The target is a MerR family transcriptional regulator from Actinomycetes, possibly a single domain of it. Its binding site spans several helices and adjoining loops, mixing hydrophobic and charged side chains.

Target sequence: MRIGDVADKTGVSRRLLRYYEEQGLLRPTRLPNGYRQYSESDVVAVRHIRALLAAGLPTSVIAQLLHCVHDDGEQLVPSACPGMINHLRRERDRITDAITQLQGSQRALDAWLTSLAT

Starting binder, an 83-residue helical minibinder: GMTLEEFLKAVEEGIEKLKNSKSIPELDIANYISHAPGMKAYMALAEEAKKESPEAFDKVDREGLEILSRMGKAYRERKAALQ

Predicted starting complex, target first:
Amino acid sequence: MRIGDVADKTGVSRRLLRYYEEQGLLRPTRLPNGYRQYSESDVVAVRHIRALLAAGLPTSVIAQLLHCVHDDGEQLVPSACPGMINHLRRERDRITDAITQLQGSQRALDAWLTSLAT
Amino acid sequence: GMTLEEFLKAVEEGIEKLKNSKSIPELDIANYISHAPGMKAYMALAEEAKKESPEAFDKVDREGLEILSRMGKAYRERKAALQ
């Protein structure tokens, strides 16, 4: 199907679909005449991408997760990548640790600034 | 509430944080704080613009995705530089 058909089926604009491709989230098939062709699995991928973005994941992480999704037209997937939730949790934990470290540094600076202001 | 102008300014500030990140952990934090909320804010703005007019939607869709594309590029470039 063409990009307009995917946009109609998913409610995602043509520009947003091109953005997904630019970010490595979609790879439409190329026909011999140079046309891009999307499949039903691409429609499903677009819906997953929207759900993961709504959950607050950046596209760089989503691209890694989508490599775990296999499809032969019927199967979507999570069975081919049983650790997806664990991967998401590990990414979340890594960011949480970094935020906690920065917050500690912020509090140390605040204490210093308070001491100097007196 | 956020306007398109406020959104574009916020994403520009996020791009600068990405470019100035000094380590991979710092870069990843900046990406989670800027890019992921940026995508959510863009989608909310685009939905509100649809209610107003096709022209309003086209402006948000075009300008919003252009700046988010720049943010994605900034992340990738900075990550390569810090490797």
């Amino acid at each position: 199907m063409r990009i307009g058909d995917v946009a109609d089926k998913t409610g995602v604009s043509r520009r947003l679909l091109r953005y997904y491709e630019e970010q490595g989230l979609l790879r439409p098939t190329r026909l011999p005449n140079g046309y891009r062709q999307y499949s039903e699995s691409d429609v499903v991928a677009v819906r997953h991408i929207r759900a993961l973005l709504a959950a607050g994941l950046p596209t760089s992480v989503i691209a890694q997760l989508l490599h775990c999704v296999h499809d032969d037209g019927e199967q979507l997937v999570p069975s081919a990548c049983p650790g997806m939730i664990n991967h998401l949790r590990r990414e979340r934990d890594r960011i949480t640790d970094a935020i906690t470290q920065l917050q500690g540094s912020q509090r140390a600076l605040d204490a210093w600034l308070t001491s100097l202001a007196t | 509430g956020m306007t398109l102008e406020e959104f574009l300014k916020a994403v520009e500030e996020g791009i600068e944080k990405l470019k100035n990140s000094k380590s991979i952990p710092e870069l990843d934090i900046a990406n989670y704080i800027s890019h992921a909320p940026g995508m959510k804010a863009y989608m909310a703005l685009a939905e509100e613009a649809k209610k107003e007019s096709p022209e309003a939607f086209d402006k948000v869709d075009r300008e919003g995705l252009e700046i988010l594309s720049r943010m994605g590029k900034a992340y990738r470039e900075r990550k390569a530089a810090l490797q």

The binder's second helix lies against target Y19, the loop around P58 and the helix carrying R94, while its third helix runs past target R15, Y19 and E22. Every structure and every effect on binding here is computed, not measured. All swaps are in the binder, each made on the running best, which is initially the starting design.

## Trial 1

What does H35N+D58N do?

Result: The predicted stability is about unchanged. N35 gives up histidine's hydrogen bond to target Y19 but reaches P58 and the T59 backbone. N58 turns a salt bridge with target R15 into a hydrogen bond. Gains and losses may cancel, and the starting design stays.

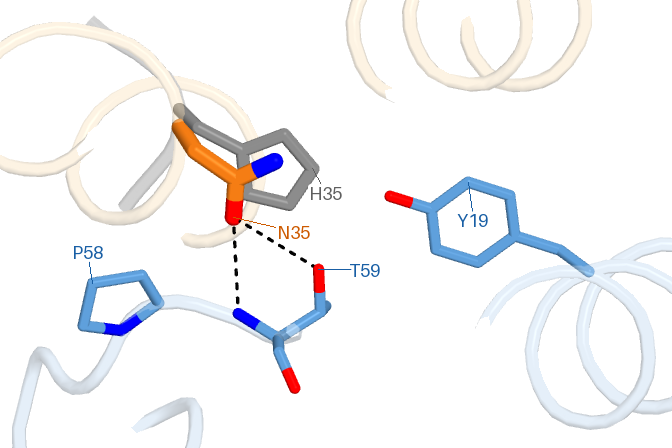
H35N beside target Y19, P58 and T59, with the old side chain gray, the new one orange and target residues blue. In every panel, a dashed line is a polar contact in that particular model; the text follows the consensus of the predictions, so the two can differ.

## Trial 2

How does K40I+S69N fare?

Result: The calculation disfavors it. K40 only grazes the target, whereas S69 rests on target Y19 and hydrogen-bonds to E22. Asparagine may fit there less well, but the variant cannot be placed reliably, so the cause is uncertain.

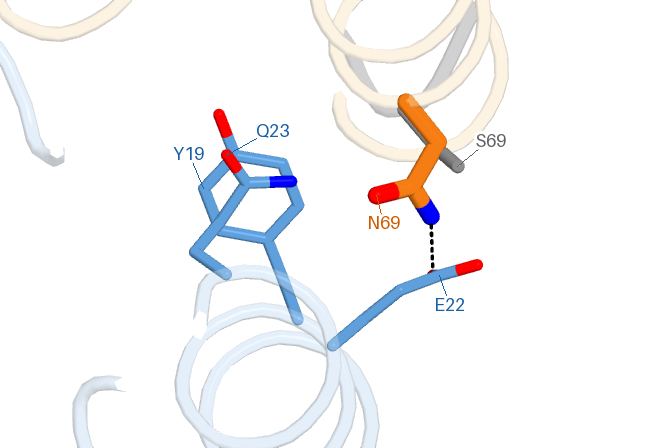
S69N with target Y19, E22 and Q23.

## Trial 3

What follows from Y32F+A36Y, both on the second helix?

Result: The pair is predicted to destabilize the complex, and no dependable pose emerges. Y32 lies against target P58, V61 and I95, and A36 against G56 and P58. A tyrosine may crowd that loop, though the hydroxyl removed from position 32 could also matter.

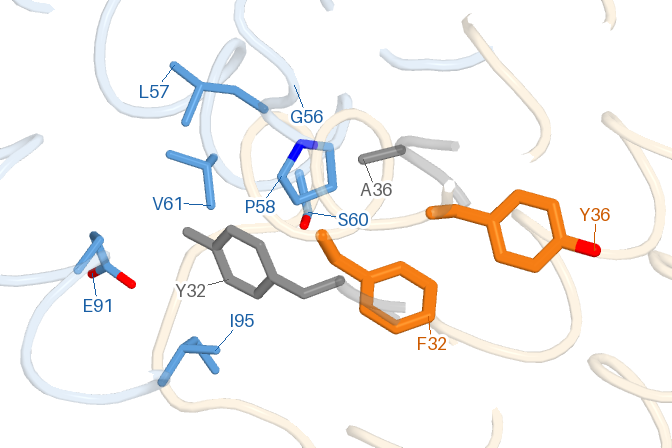
Y32F+A36Y laid onto the earlier pose, near target G56, P58, V61 and I95.

## Trial 4

How does the complex respond to D28M+D58K?

Result: It is predicted to be destabilized. The two aspartates form salt bridges with target R94 and R15. The swaps remove both acids and put a positive charge where R15 had a partner, a plausible cost, although the new arrangement is unresolved.

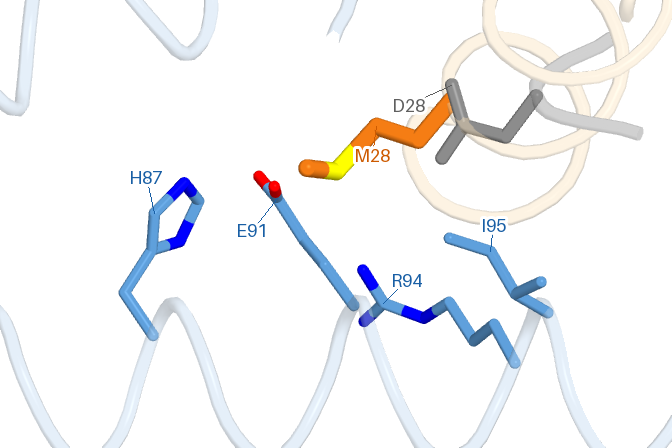
D28M with target H87, E91, R94 and I95.

## Trial 5

What happens with L65D+Y75F on the third helix?

Result: This variant is disfavored by the calculation, and its position on the target is uncertain. L65 nestles among target R15, L16 and Y19, while Y75 hardly reaches S60. Placing a charge in that hydrophobic contact is the likelier problem.

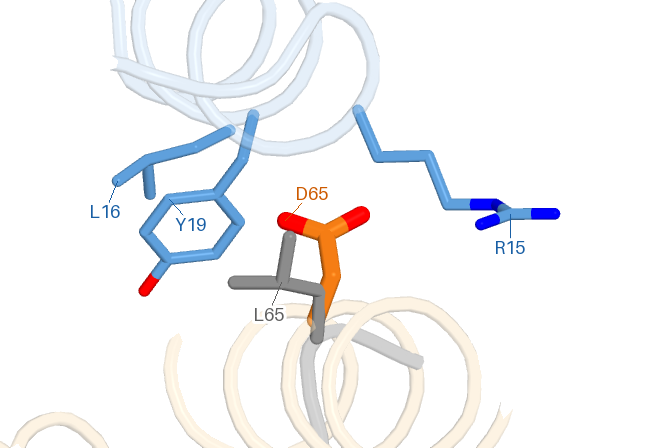
L65D laid onto the earlier pose, beside target R15, L16 and Y19.

## Trial 6

What is the effect of D28F+A36G?

Result: The calculation shows no clear preference, so the starting design remains. F28 still leans on target R94 without a salt bridge, and G36 largely withdraws from the P58 loop. New contacts from binder N31 to target P58 and binder Y75 to target S60 may compensate.

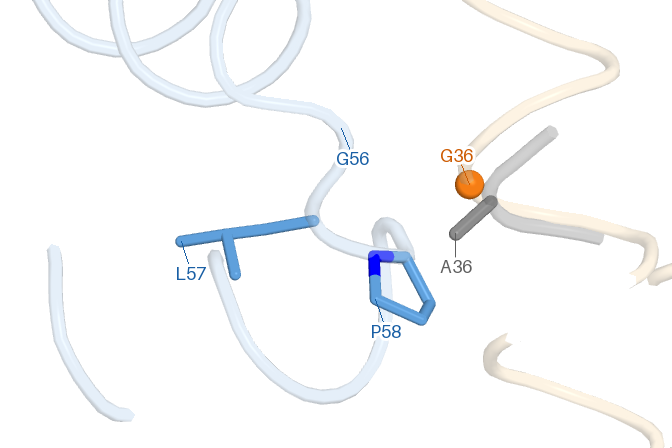
A36G with target G56, L57 and P58.

## Trial 7

Where does P25E+N31M lead?

Result: It is predicted to stabilize the complex and becomes the running best. Neither new residue has a lasting target contact, and N31's hydrogen bond to target S60 disappears. Binder E47 gains a salt bridge with target R50, but contacts at the swapped positions do not explain the improvement.

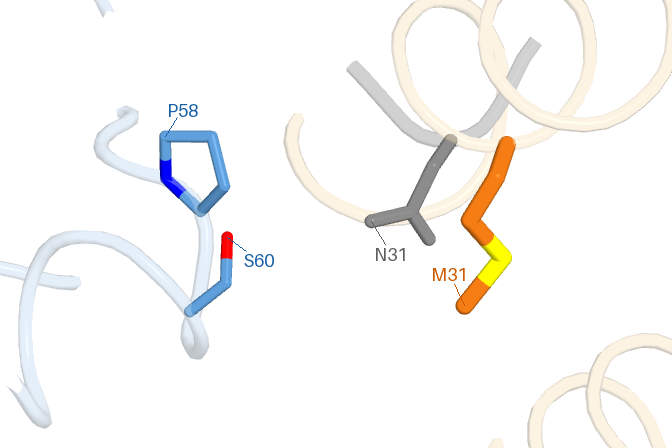
N31M with target P58 and S60.

## Trial 8

How does H35Q+K40A compare?

Result: The calculation strongly favors it, making it the new running best. Q35 keeps histidine's hydrogen bond to target Y19 while also touching P58 and bonding to the T59 backbone. Its flexible amide seems able to span both sides, which N35 does not do in trial 1. A40 has no steady target contact, but its share of the gain cannot be separated.

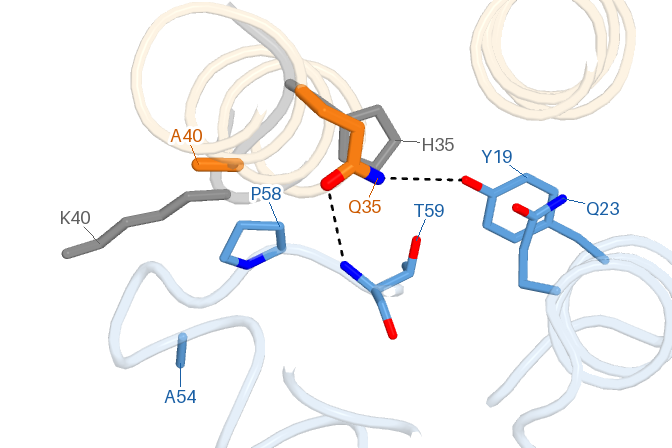
H35Q+K40A with target Y19, Q23, A54, P58 and T59.

## Trial 9

What does Q35I+M43W bring?

Result: A large destabilization is predicted, with no trustworthy pose. Isoleucine cannot make Q35's hydrogen bonds, and tryptophan adds bulk where M43 meets target L53. Either could be responsible.

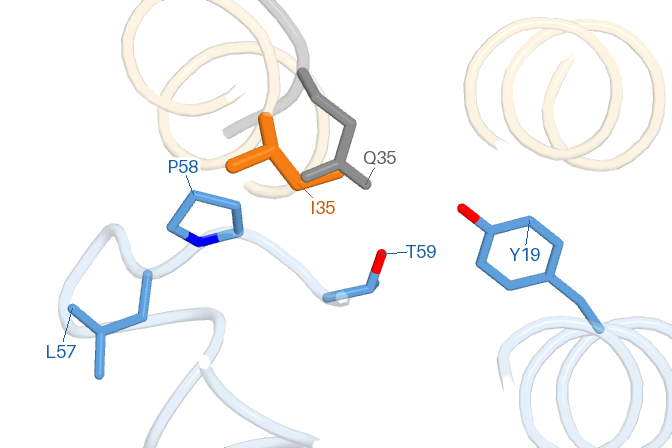
Q35I laid onto the earlier pose, near target Y19, L57, P58 and T59.

## Trial 10

What does R62N do by itself?

Result: Predicted stability hardly moves, and the swap is not kept. N62 still touches target R15 and removes a close pairing of positive charges, while binder Y42 loses contact with target L16. The repulsion is apparently minor, or its relief is offset.

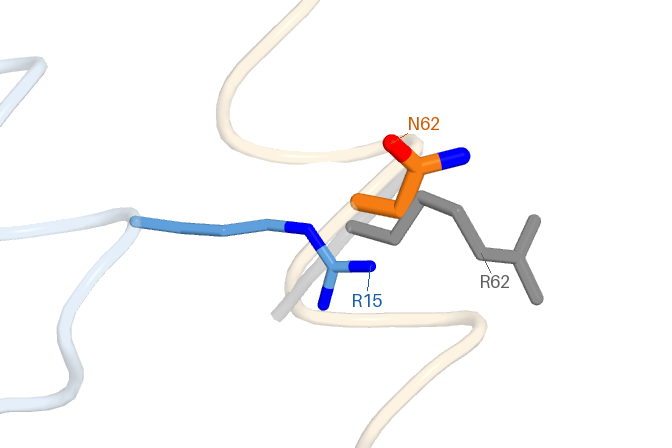
R62N with target R15.

## Trial 11

How is D28G+G72A received?

Result: It is strongly disfavored by the calculation. G28 loses the salt bridge and nearly all contact with target R94, and A72 only brushes target Y19 and Q23. Binder Q35 also loses its bond to target Y19, and binder Y32 leaves target V61. Since F28 is tolerated in trial 6, losing the side chain may matter more than losing its charge, though A72 could contribute.

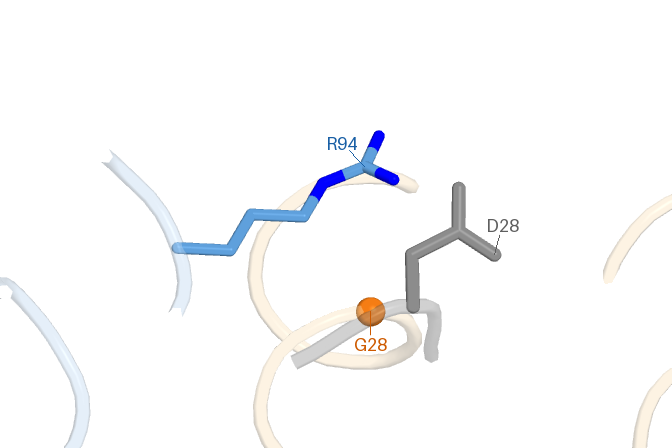
D28G with target R94.

## Trial 12

What comes of K17E, on the first helix?

Result: This single swap is predicted to destabilize the complex greatly. K17 hydrogen-bonds to target Q101, whereas E17 finds no steady partner. Binder D28 also loses target R94, and binder I29 loses target D97, suggesting that the charge reversal unsettles this whole end of the interface.

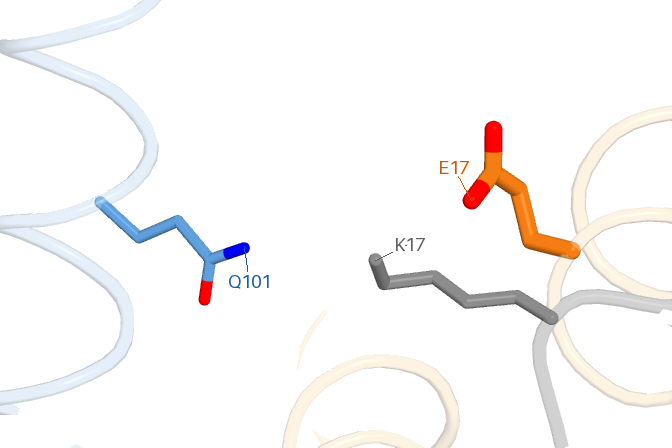
K17E with target Q101.

## Trial 13

What happens with D28E+I33E?

Result: The calculation disfavors the pair heavily. D28 pairs with target R94 and I33 lies against target A98 and Q101, but neither glutamate holds a contact. Neighboring binder residues I29, M31 and Y32 lose contacts too, as if the second helix has shifted.

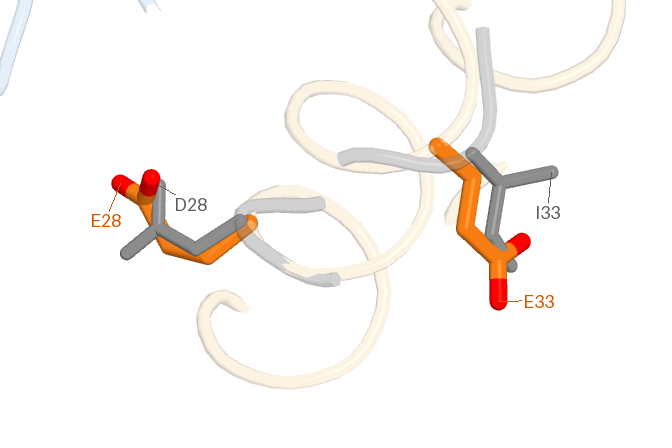
D28E+I33E with the old binder laid onto the new pose, and no target residue close enough to draw.

## Trial 14

And what about D28E alone?

Result: It is favored by the calculation and becomes the running best. E28 rests against target R94 without the former salt bridge, so the contacts do not explain the gain. The comparison does implicate I33E in trial 13, probably because a charge suits the hydrophobic contact with target A98 poorly.

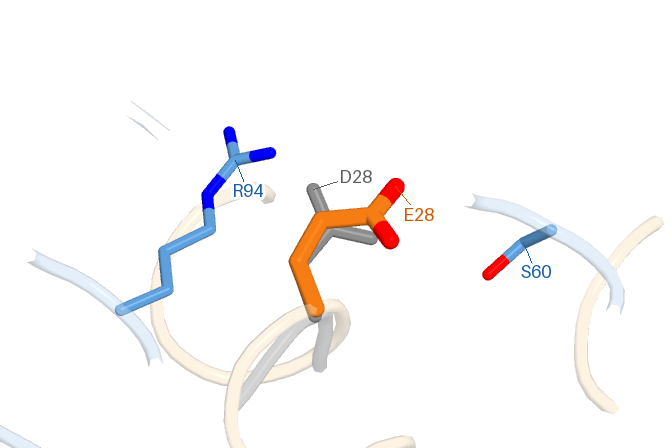
D28E with target S60 and R94.

## Trial 15

How does Q35M+D58N perform?

Result: The complex is predicted to be far less stable, and the binder cannot be positioned with confidence. Methionine lacks the amide that links Q35 to target Y19 and T59, and N58 cannot form a salt bridge with target R15. D58N is part of a neutral pair in trial 1, so suspicion falls mainly on Q35M.

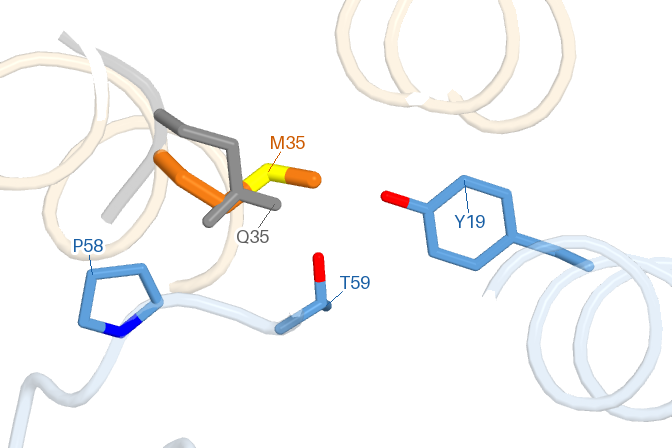
Q35M laid onto the earlier pose, beside target Y19, P58 and T59.

## Trial 16

What changes with M31Q+M43R?

Result: The calculation rates it about level with the running best, which stays. Q31 keeps the contact M31 now has with target P58 and adds a hydrogen bond to S60. Position 43 goes from skimming target L53 to skimming R50 and A54. Both positions appear to tolerate polar side chains.

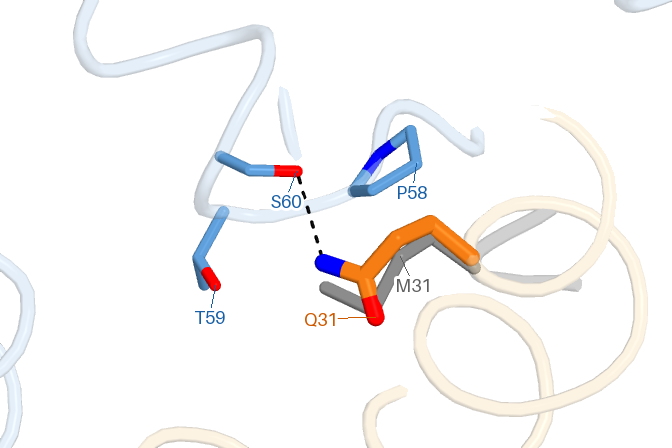
M31Q with target P58, T59 and S60.

## Trial 17

What is the outcome of A36E+S69T?

Result: The pair is predicted to destabilize the complex severely, leaving no reliable pose. Glutamate brings bulk and charge to where A36 meets target P58, and threonine adds a branch where S69 bonds to target E22. Crowding at either spot is plausible.

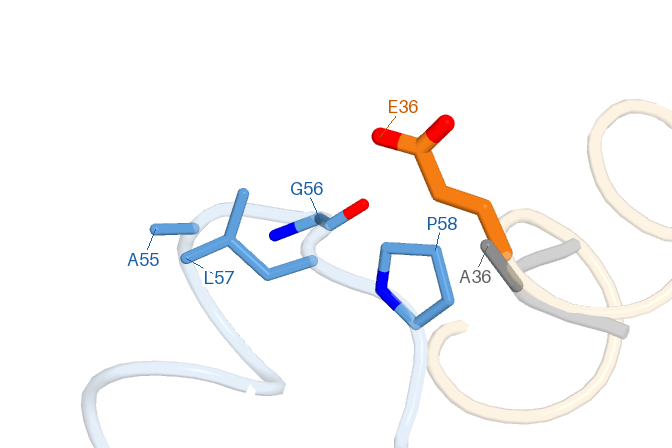
A36E with target A55, G56, L57 and P58.

## Trial 18

How does E28T+S69R turn out?

Result: It is sharply disfavored by the calculation. R69 replaces a hydrogen bond to target E22 with a salt bridge, and T28 still touches target R94. However, binder E25 loses the salt bridge it has by now formed with R94 and sits near the like-charged target D97, while binder I29 loses both. That disruption may outweigh the new ion pair, though either swap could cause it.

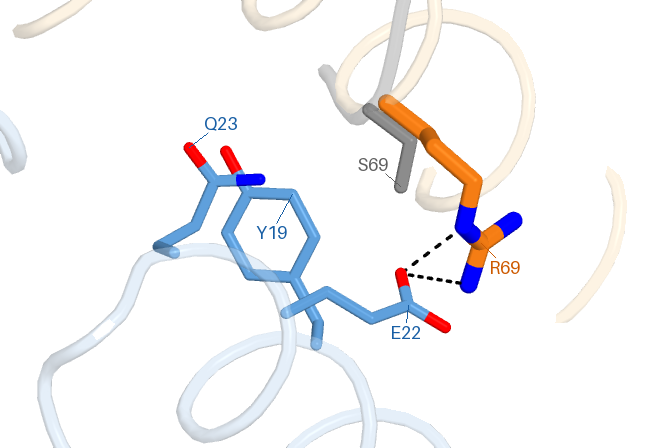
S69R with target Y19, E22 and Q23.

## What the target wants

The overall best is the design from trial 14, carrying P25E+D28E+N31M+H35Q+K40A. The calculation strongly favors it over the start and models its interface with confidence.

Final sequence: GMTLEEFLKAVEEGIEKLKNSKSIEELEIAMYISQAPGMAAYMALAEEAKKESPEAFDKVDREGLEILSRMGKAYRERKAALQ

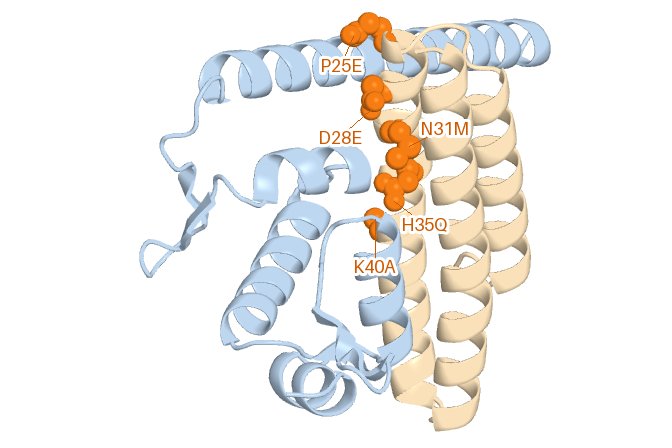
The final complex, with the target pale blue, the binder pale orange and side chains that differ from the start as orange spheres.

At the center, the predictions favor glutamine at binder position 35, linking target Y19 and T59, with Y32 and a small residue at 36 against target P58. Along the target's R94 helix they favor binder E25 and E28, hydrophobic I29 and I33, and K17 over glutamate.

On the other side, the favored design covers target L16 and Y19 with binder M39, Y42, L65 and L68, pairs binder D58 and D61 with target R15, and offers binder S69 to target E22. Binder positions 31, 43 and 62 appear more forgiving.

The predictions argue most directly against glutamate at binder positions 17 and 33. From paired swaps, and so less certainly, they also discourage hydrophobic residues at 35, bulk at 36 or 69, glycine at 28, aspartate at 65 and lysine at 58.